The target is a CopC domain-containing protein from Brevundimonas.

Target sequence: MSAQEHAAMPAAPASGIVTVPADNAMLSAAPQTFSATFPHAMTLKSLTVTGPATDTVNVEIAASTAPQMTVTTPLPTLAPGSYSAAWTATGSDGHEMNGTVRFMVH

Starting nanobody (VHH), numbered sequentially along the chain: EVQLVESGGGLVRAGGSLRLSCAASLRTPSLIISFMGWFRQDPGKEREFVAAINWSDGGTSYPDSVKGRFTISKDNARNAVYLQMNNLKPEDTAVYYCAVLAGYKDVNNNPNYWGQGTQVTVSS

A model of the two together, with the target as the first chain:
């Protein structure tokens, strides 16, 4: 019951990568974490958040984590406003992926 | 990359209404707006979120302080947003800033752009 989201799950994006926040999400509270779920185990290399109060913030990524299907990292406190989050990730075979997620915090 | 032109501010009595406008001029047609909205700031205070609209699906967002009194809308053809402010109160007095998140498709740098602001003053 407490796991019930207040909205239906969005369709999987064309890339097969699912993020929280979802791209184009309008959020009622600032997200405390960023997560990405990959089709293969990956390590998050960078996360750069650009928003209204700060032009760009490089989020500290925990060092030396093993590749995982879902990676999660804490976010700094985000004031209400529009944000873009640019991420990069690499697999154990050296395969690299990247993406951008845009969301609104109100 | 984006220029914002705001208008519609002014002096109004409590209980009155104002309509703010903001038009975005995009440097190239390939720039894509993601969100557009309004913030306000009193002298000596932190900037406060007022309203935003999701450019793709038209979804809107408001804080509790203005919900039910303020309405944001958009005009896709003009790349413009409007803020209808009803039942204005002295605490709504502020400089109102238009803001837009825009960038190129598949480019990581999607910055926010800001207008110069328009003064709204609500007298008792």
């Amino acid at each position: 019951m407490s796991a019930q989201e207040h909205a239906a799950m969005p369709a999987a994006p064309a890339s097969g990568i699912v993020t929280v926040p979802a791209d184009n999400a309008m959020l009622s509270a600032a997200p405390q974490t960023f997560s990405a779920t990959f089709p293969h185990a990956m390590t998050l290399k960078s996360l750069t958040v650009t928003g209204p109060a700060t032009d760009t913030v490089n989020v500290e990524i925990a060092a030396s984590t093993a590749p995982q299907m879902t990676v999660t990292t804490p976010l700094p406190t985000l004031a209400p406003g529009s944000y873009s989050a640019a991420w990069t990730a690499t697999g154990s075979d050296g395969h690299e992926m990247n993406g951008t997620v845009r969301f609104m915090v109100h | 990359e984006v220029q914002l032109v705001e208008s519609g501010g002014g002096l109004v009595r409590a209980g009155g209404s104002l309509r703010l406008s903001c038009a975005a001029s995009l440097r190239t047609p390939s720039l894509i707006i993601s969100f557009m909205g309004w913030f306000r700031q009193d002298p000596g205070k932190e900037r406060e979120f007022v309203a935003a609209i999701n450019w793709s699906d038209g979804g809107t967002s408001y804080p509790d302080s203005v919900k039910g009194r303020f309405t944001i809308s958009k005009d896709n053809a003009r790349n413009a947003v409007y803020l209808q402010m009803n039942n204005l109160k002295p605490e709504d007095t502020a400089v109102y800033y238009c803001a837009v998140l825009a960038g190129y498709k598949d480019v990581n740098n999607n910055p926010n752009y800001w207008g110069q602001g328009t003064q709204v003053t609500v007298s008792s």

Every structure and binding outcome described here is a computational prediction, not a measurement.

## Candidate 1: S34P+F35I

Both changes lie in CDR1 of the starting nanobody, the initial reference, which has no reliable pose from which to read contacts. The candidate ranks worse. Its placement is also uncertain, and the two effects cannot be separated.

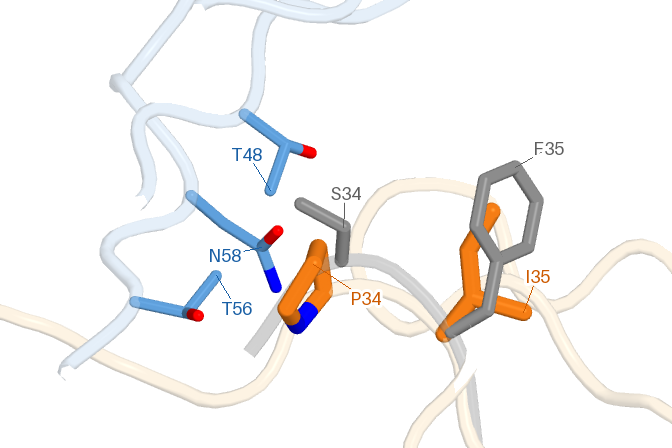
S34P+F35I near target T48, T56 and N58, with the old binder overlaid on the new pose (old side chains gray, new orange, target blue). The close-ups each come from a single predicted structure, whose polar contacts are dashed; the text follows the consensus of the predictions, so the two can differ.

## Candidate 2: N110Y

Tyrosine replaces a CDR3 asparagine whose partners are unknown. The change is computed to be unfavorable. No dependable pose emerges to explain why.

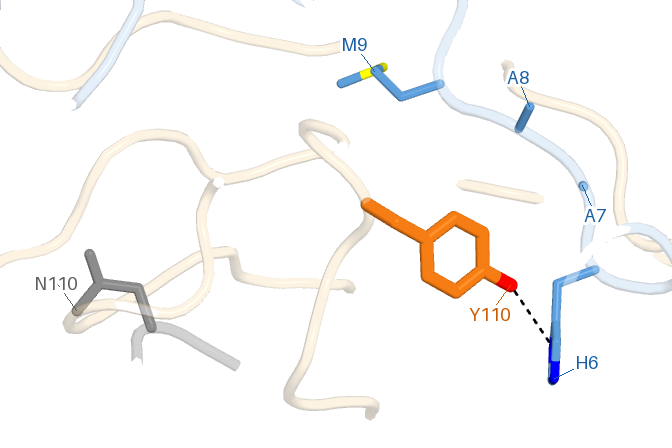
N110Y near target H6, A7, A8 and M9, with the old binder overlaid on the new pose.

## Candidate 3: N110R

The same asparagine becomes a long, positively charged arginine. This comes out behind in the prediction, with the binder's placement still unresolved.

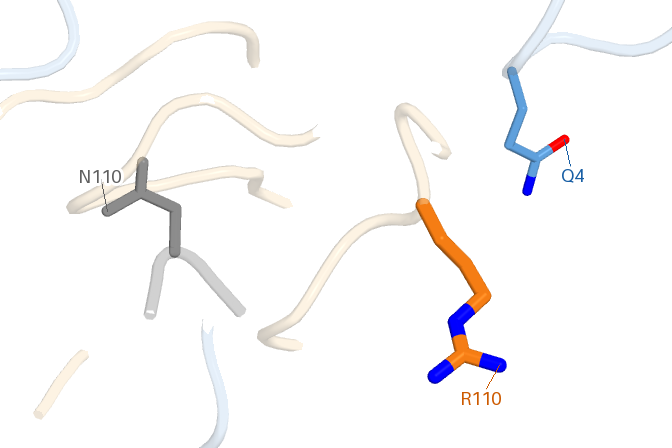
N110R near target Q4, with the old binder overlaid on the new pose.

## Candidate 4: P111S

Serine replaces the adjacent CDR3 proline, also without defined contacts. The candidate ranks worse. Serine may loosen the loop, but the uncertain pose offers no evidence.

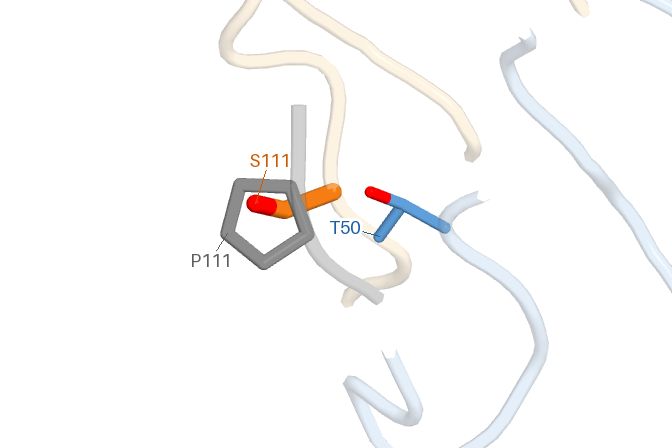
P111S near target T50.

## Candidate 5: N54G+G59N

CDR2 loses an asparagine at one position and gains one at another, neither with known partners. The pair is computed to be unfavorable. Docking remains ambiguous, so the starting design stays the reference.

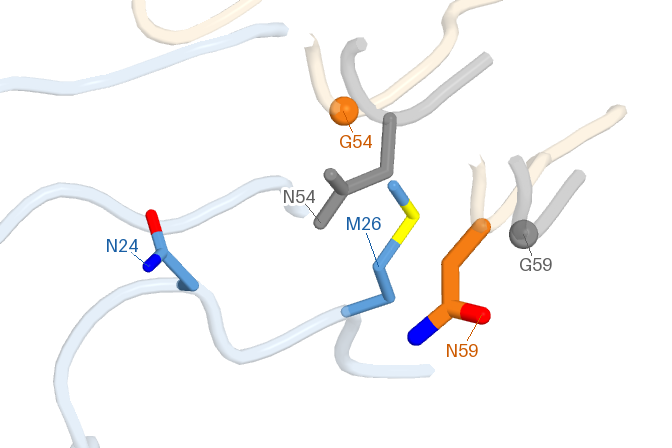
N54G+G59N near target N24 and M26.

## Candidate 6: S34F

In CDR1, a small polar serine with no established contacts becomes phenylalanine. The candidate ranks far better and becomes the reference. A defined pose appears, with F34 lying against target R102. An aromatic ring suits arginine's flat, charged end and aliphatic stem, which plausibly anchors the binder.

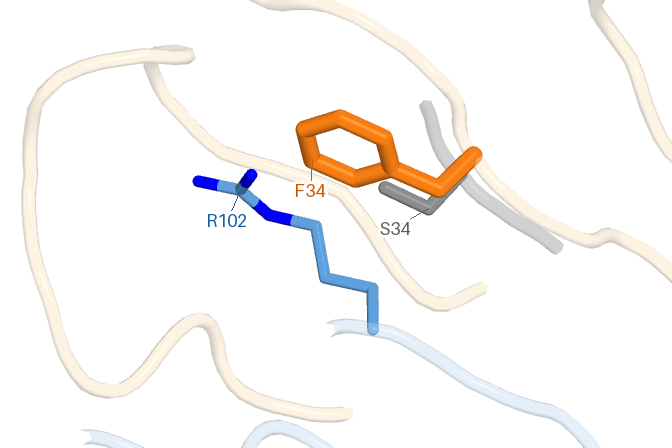
S34F beside target R102.

## Candidate 7: N54W

In the reference, binder N54 hydrogen-bonds to target N24, including its backbone, and rests against target M26. With tryptophan there, the design falls far behind in the prediction and loses its defined pose. The bulky ring probably cannot fit the site or reproduce the amide's bonds.

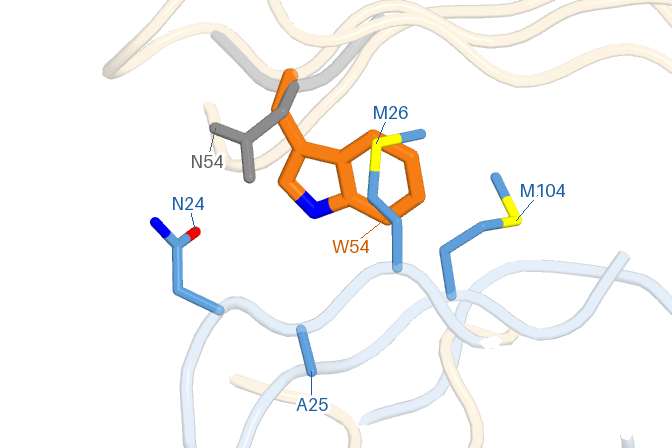
N54W overlaid on the earlier pose, with target N24, A25, M26 and M104.

## Candidate 8: N112L

Binder N112 in CDR3 hydrogen-bonds to the backbone of target G51 and S82 and contacts P52. Its replacement by leucine is computed to be strongly unfavorable. The pose becomes unreliable, likely because leucine, although similar in size, offers those backbone groups no polar partner.

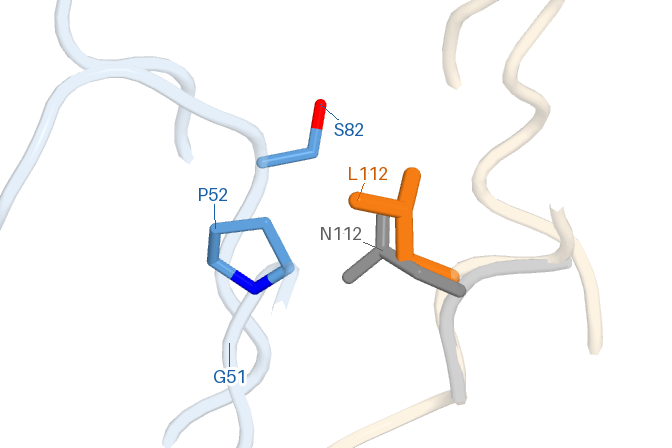
N112L overlaid on the earlier pose, with target G51, P52 and S82.

## Candidate 9: I53F

This change enlarges a CDR2 isoleucine that only grazes target M26. The candidate ranks worse. F53 makes no consistent target contact, so the added bulk seems to contribute nothing to the interface.

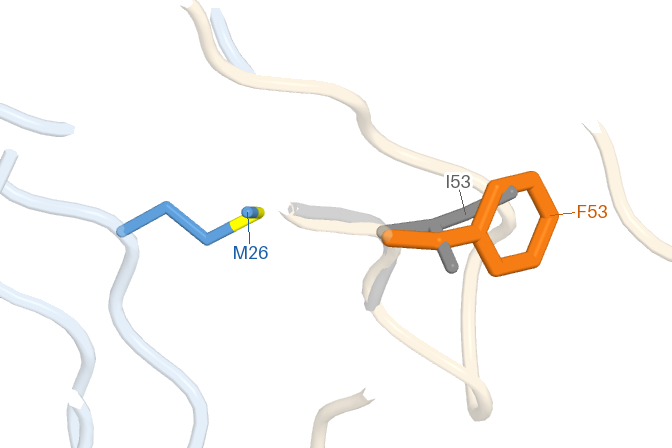
I53F near target M26.

## Candidate 10: S61D

Binder S61 in CDR2 lies against target H106 and hydrogen-bonds to it. Aspartate comes out about level in the prediction and is not kept. D61 preserves both interactions, suggesting that a negative charge adds little here.

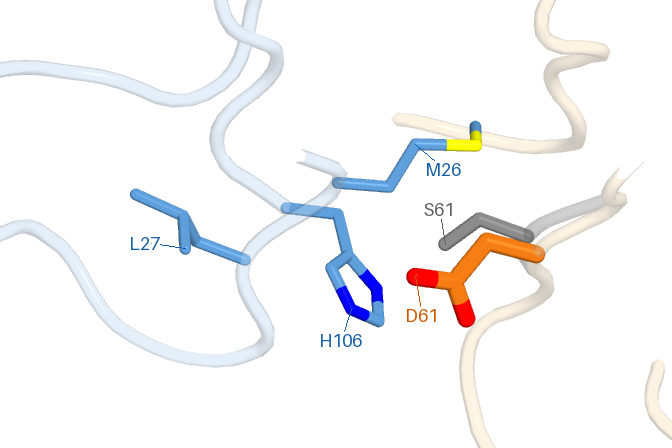
S61D with target M26, L27 and H106.

## Candidate 11: N109I

Binder N109 in CDR3 lightly brushes target T48, T50, S84 and A86. Isoleucine is computed to be unfavorable. It brushes only the first three, and the backbone of binder K105 loses a hydrogen bond to target R102. A hydrophobic residue may gain little on this mostly polar patch.

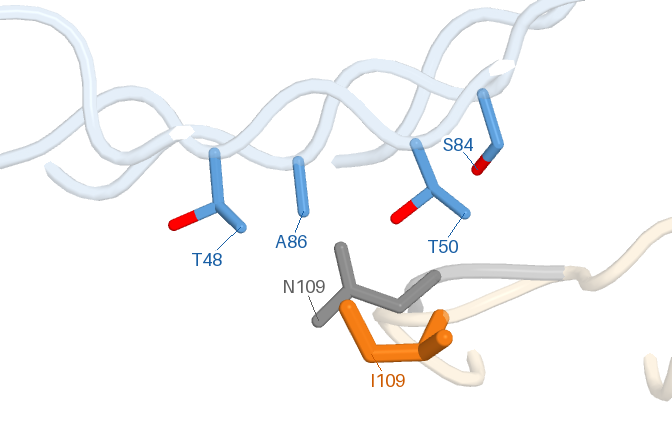
N109I with target T48, T50, S84 and A86.

## Candidate 12: S61R

The serine that contacts target H106 now becomes arginine. The design comes out ahead in the prediction, and the new reference carries S34F+S61R. R61 retains the hydrogen bond and packing with H106 while also reaching target M26. That reach, which serine and aspartate lack, is the likely advantage.

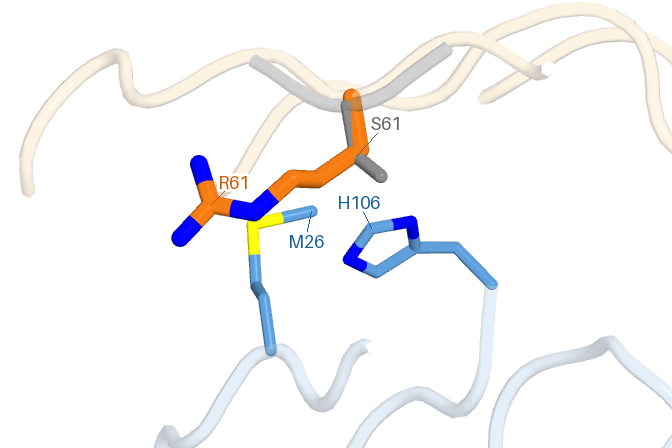
S61R with target M26 and H106.

## Candidate 13: L101N+N110A

In CDR3, L101 sits against target S82 and R102, while N110 hydrogen-bonds to R102 and, through its own backbone, to target S84. Changing both ranks far worse, and no trustworthy pose remains. Lost hydrophobic packing, the lost polar side chain, or both could be responsible.

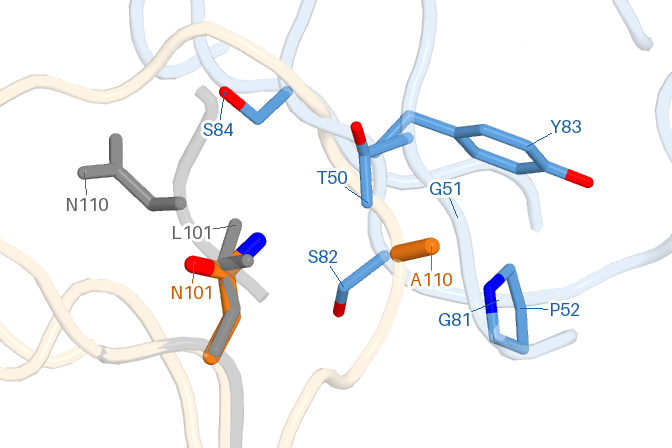
L101N+N110A overlaid on the earlier pose, with target T50, G51, P52, G81, S82, Y83 and S84.

## Candidate 14: N54S

Serine shortens the CDR2 asparagine that engages target N24 and M26. The change is computed to be strongly unfavorable. S54 still hydrogen-bonds to N24 but loses the bond to its backbone and the M26 contact. Elsewhere, binder R61 gains a bond to the M26 backbone, while binder F35 leaves target S82. With both larger and smaller replacements behind, the site appears to need asparagine's particular length and amide group.

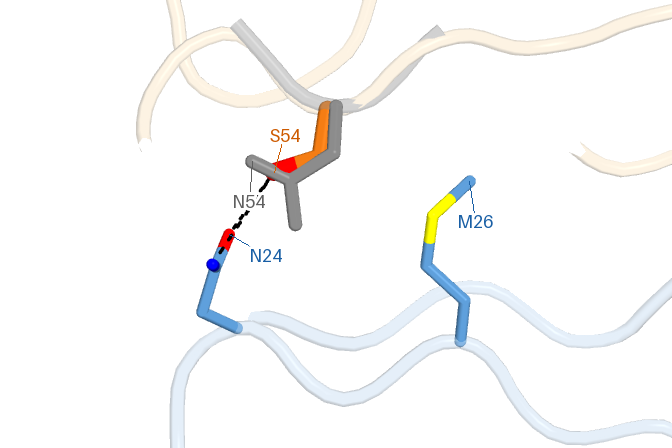
N54S with target N24 and M26.

## Candidate 15: F34T+N110D

Both original binder residues meet target R102, F34 by packing and N110 by a hydrogen bond, and N110 also bonds to target S84. The candidate lands far behind in the prediction, without a settled pose. Removing the ring is a plausible cause given candidate 6, but neither change is isolated here.

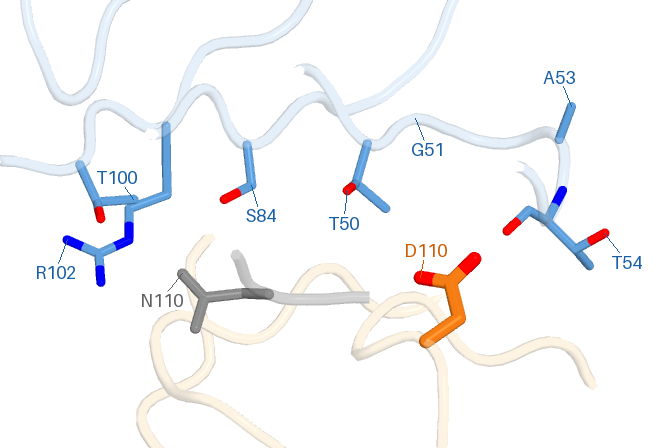
N110D overlaid on the earlier pose, with target T50, G51, A53, T54, S84, T100 and R102.

## Candidate 16: V107F

Phenylalanine replaces a CDR3 valine in marginal contact with target T100 and R102. It ranks worse. F107 skims only T100, although binder N110 gains a hydrogen bond to target S84 and packing against R102. These mixed shifts do not clearly explain the result.

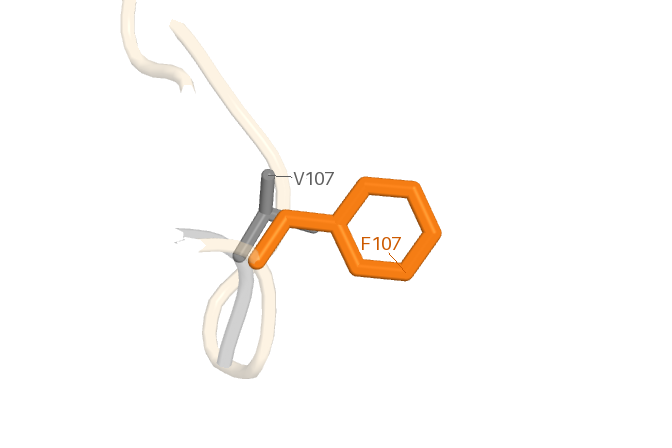
V107F, with no target residue close enough to be drawn.

## Candidate 17: N110G

Glycine removes the side chain from binder N110, which bonds to target S84 and R102. The prediction puts this far behind, and the pose is no longer well defined. Glycine probably costs the side-chain link to R102 and may make CDR3 too flexible.

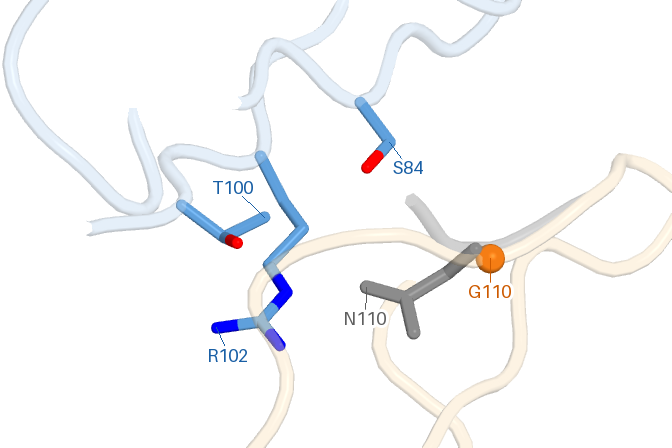
N110G overlaid on the earlier pose, with target S84, T100 and R102.

## Candidate 18: N110D+P111A

Binder N110, the partner of target S84 and R102, changes together with P111, which just reaches target T50. The candidate ranks better and becomes the reference. D110 forms a salt bridge with R102 and both hydrogen-bonds to and lies against S84. A111 keeps the faint T50 contact, while binder K105 loses its backbone bond to R102.

Charge pairing is an attractive explanation, and it fits the unfavorable results with tyrosine, arginine and glycine at 110, but alanine's share cannot be separated. The contrast with candidate 15 suggests that aspartate needs F34, A111 or both alongside it.

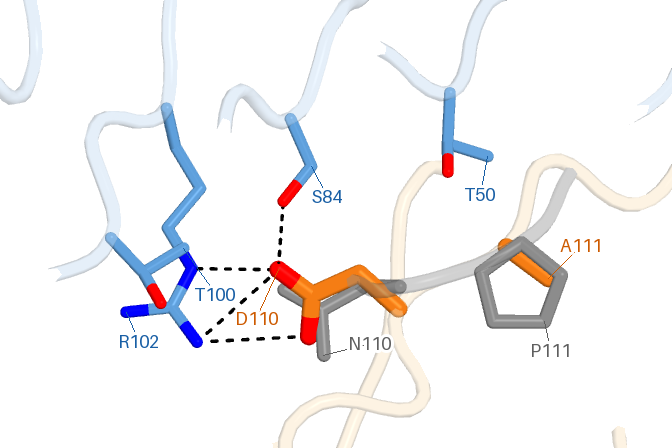
N110D+P111A with target T50, S84, T100 and R102.

## The resulting design

The best design overall carries S34F+S61R+N110D+P111A. It ranks far better than the start and has a confidently predicted interface.

Final sequence: EVQLVESGGGLVRAGGSLRLSCAASLRTPSLIIFFMGWFRQDPGKEREFVAAINWSDGGTRYPDSVKGRFTISKDNARNAVYLQMNNLKPEDTAVYYCAVLAGYKDVNNDANYWGQGTQVTVSS

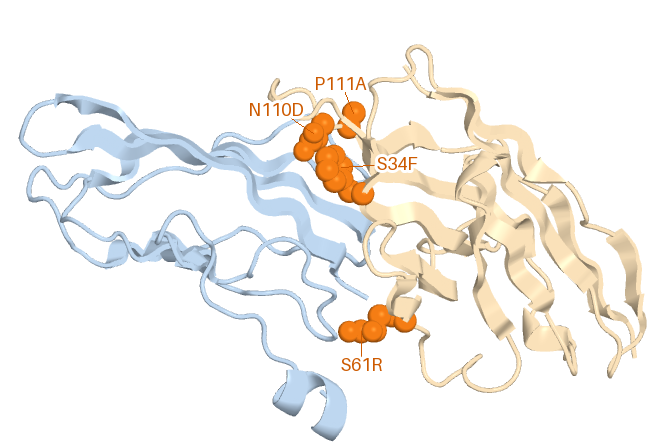
The final complex, with the target pale blue, the binder pale orange and the changed side chains as orange spheres.

## What the target asks of a binder

The predictions favor surrounding target R102 with complementary binder side chains: an aromatic ring at 34, a hydrophobic leucine at 101 and an aspartate at 110, the last together with A111. Binder F35 spans target N24, M26, S82, R102, F103 and M104. Further nonpolar packing comes from binder A52 on target M104 and from the framework, where F49 meets target M104 and H106, F39 meets G81, and W114 contacts P52 and bonds to its backbone. Of these supporting residues, none is tested alone.

Asparagine is favored where the target exposes its backbone, with binder N54 facing target N24 and binder N112 facing target G51 and S82. Binder S56 adds another hydrogen bond to N24. At binder position 61, a long arginine is preferred, covering target M26 and H106 and, in the final model, forming a salt bridge with target E5.

The predictions argue against resizing binder N54, making N112 hydrophobic, or stripping the side chain from position 110. They also discourage added hydrophobic bulk at 53, 107 and 109, where the binder scarcely meets the target.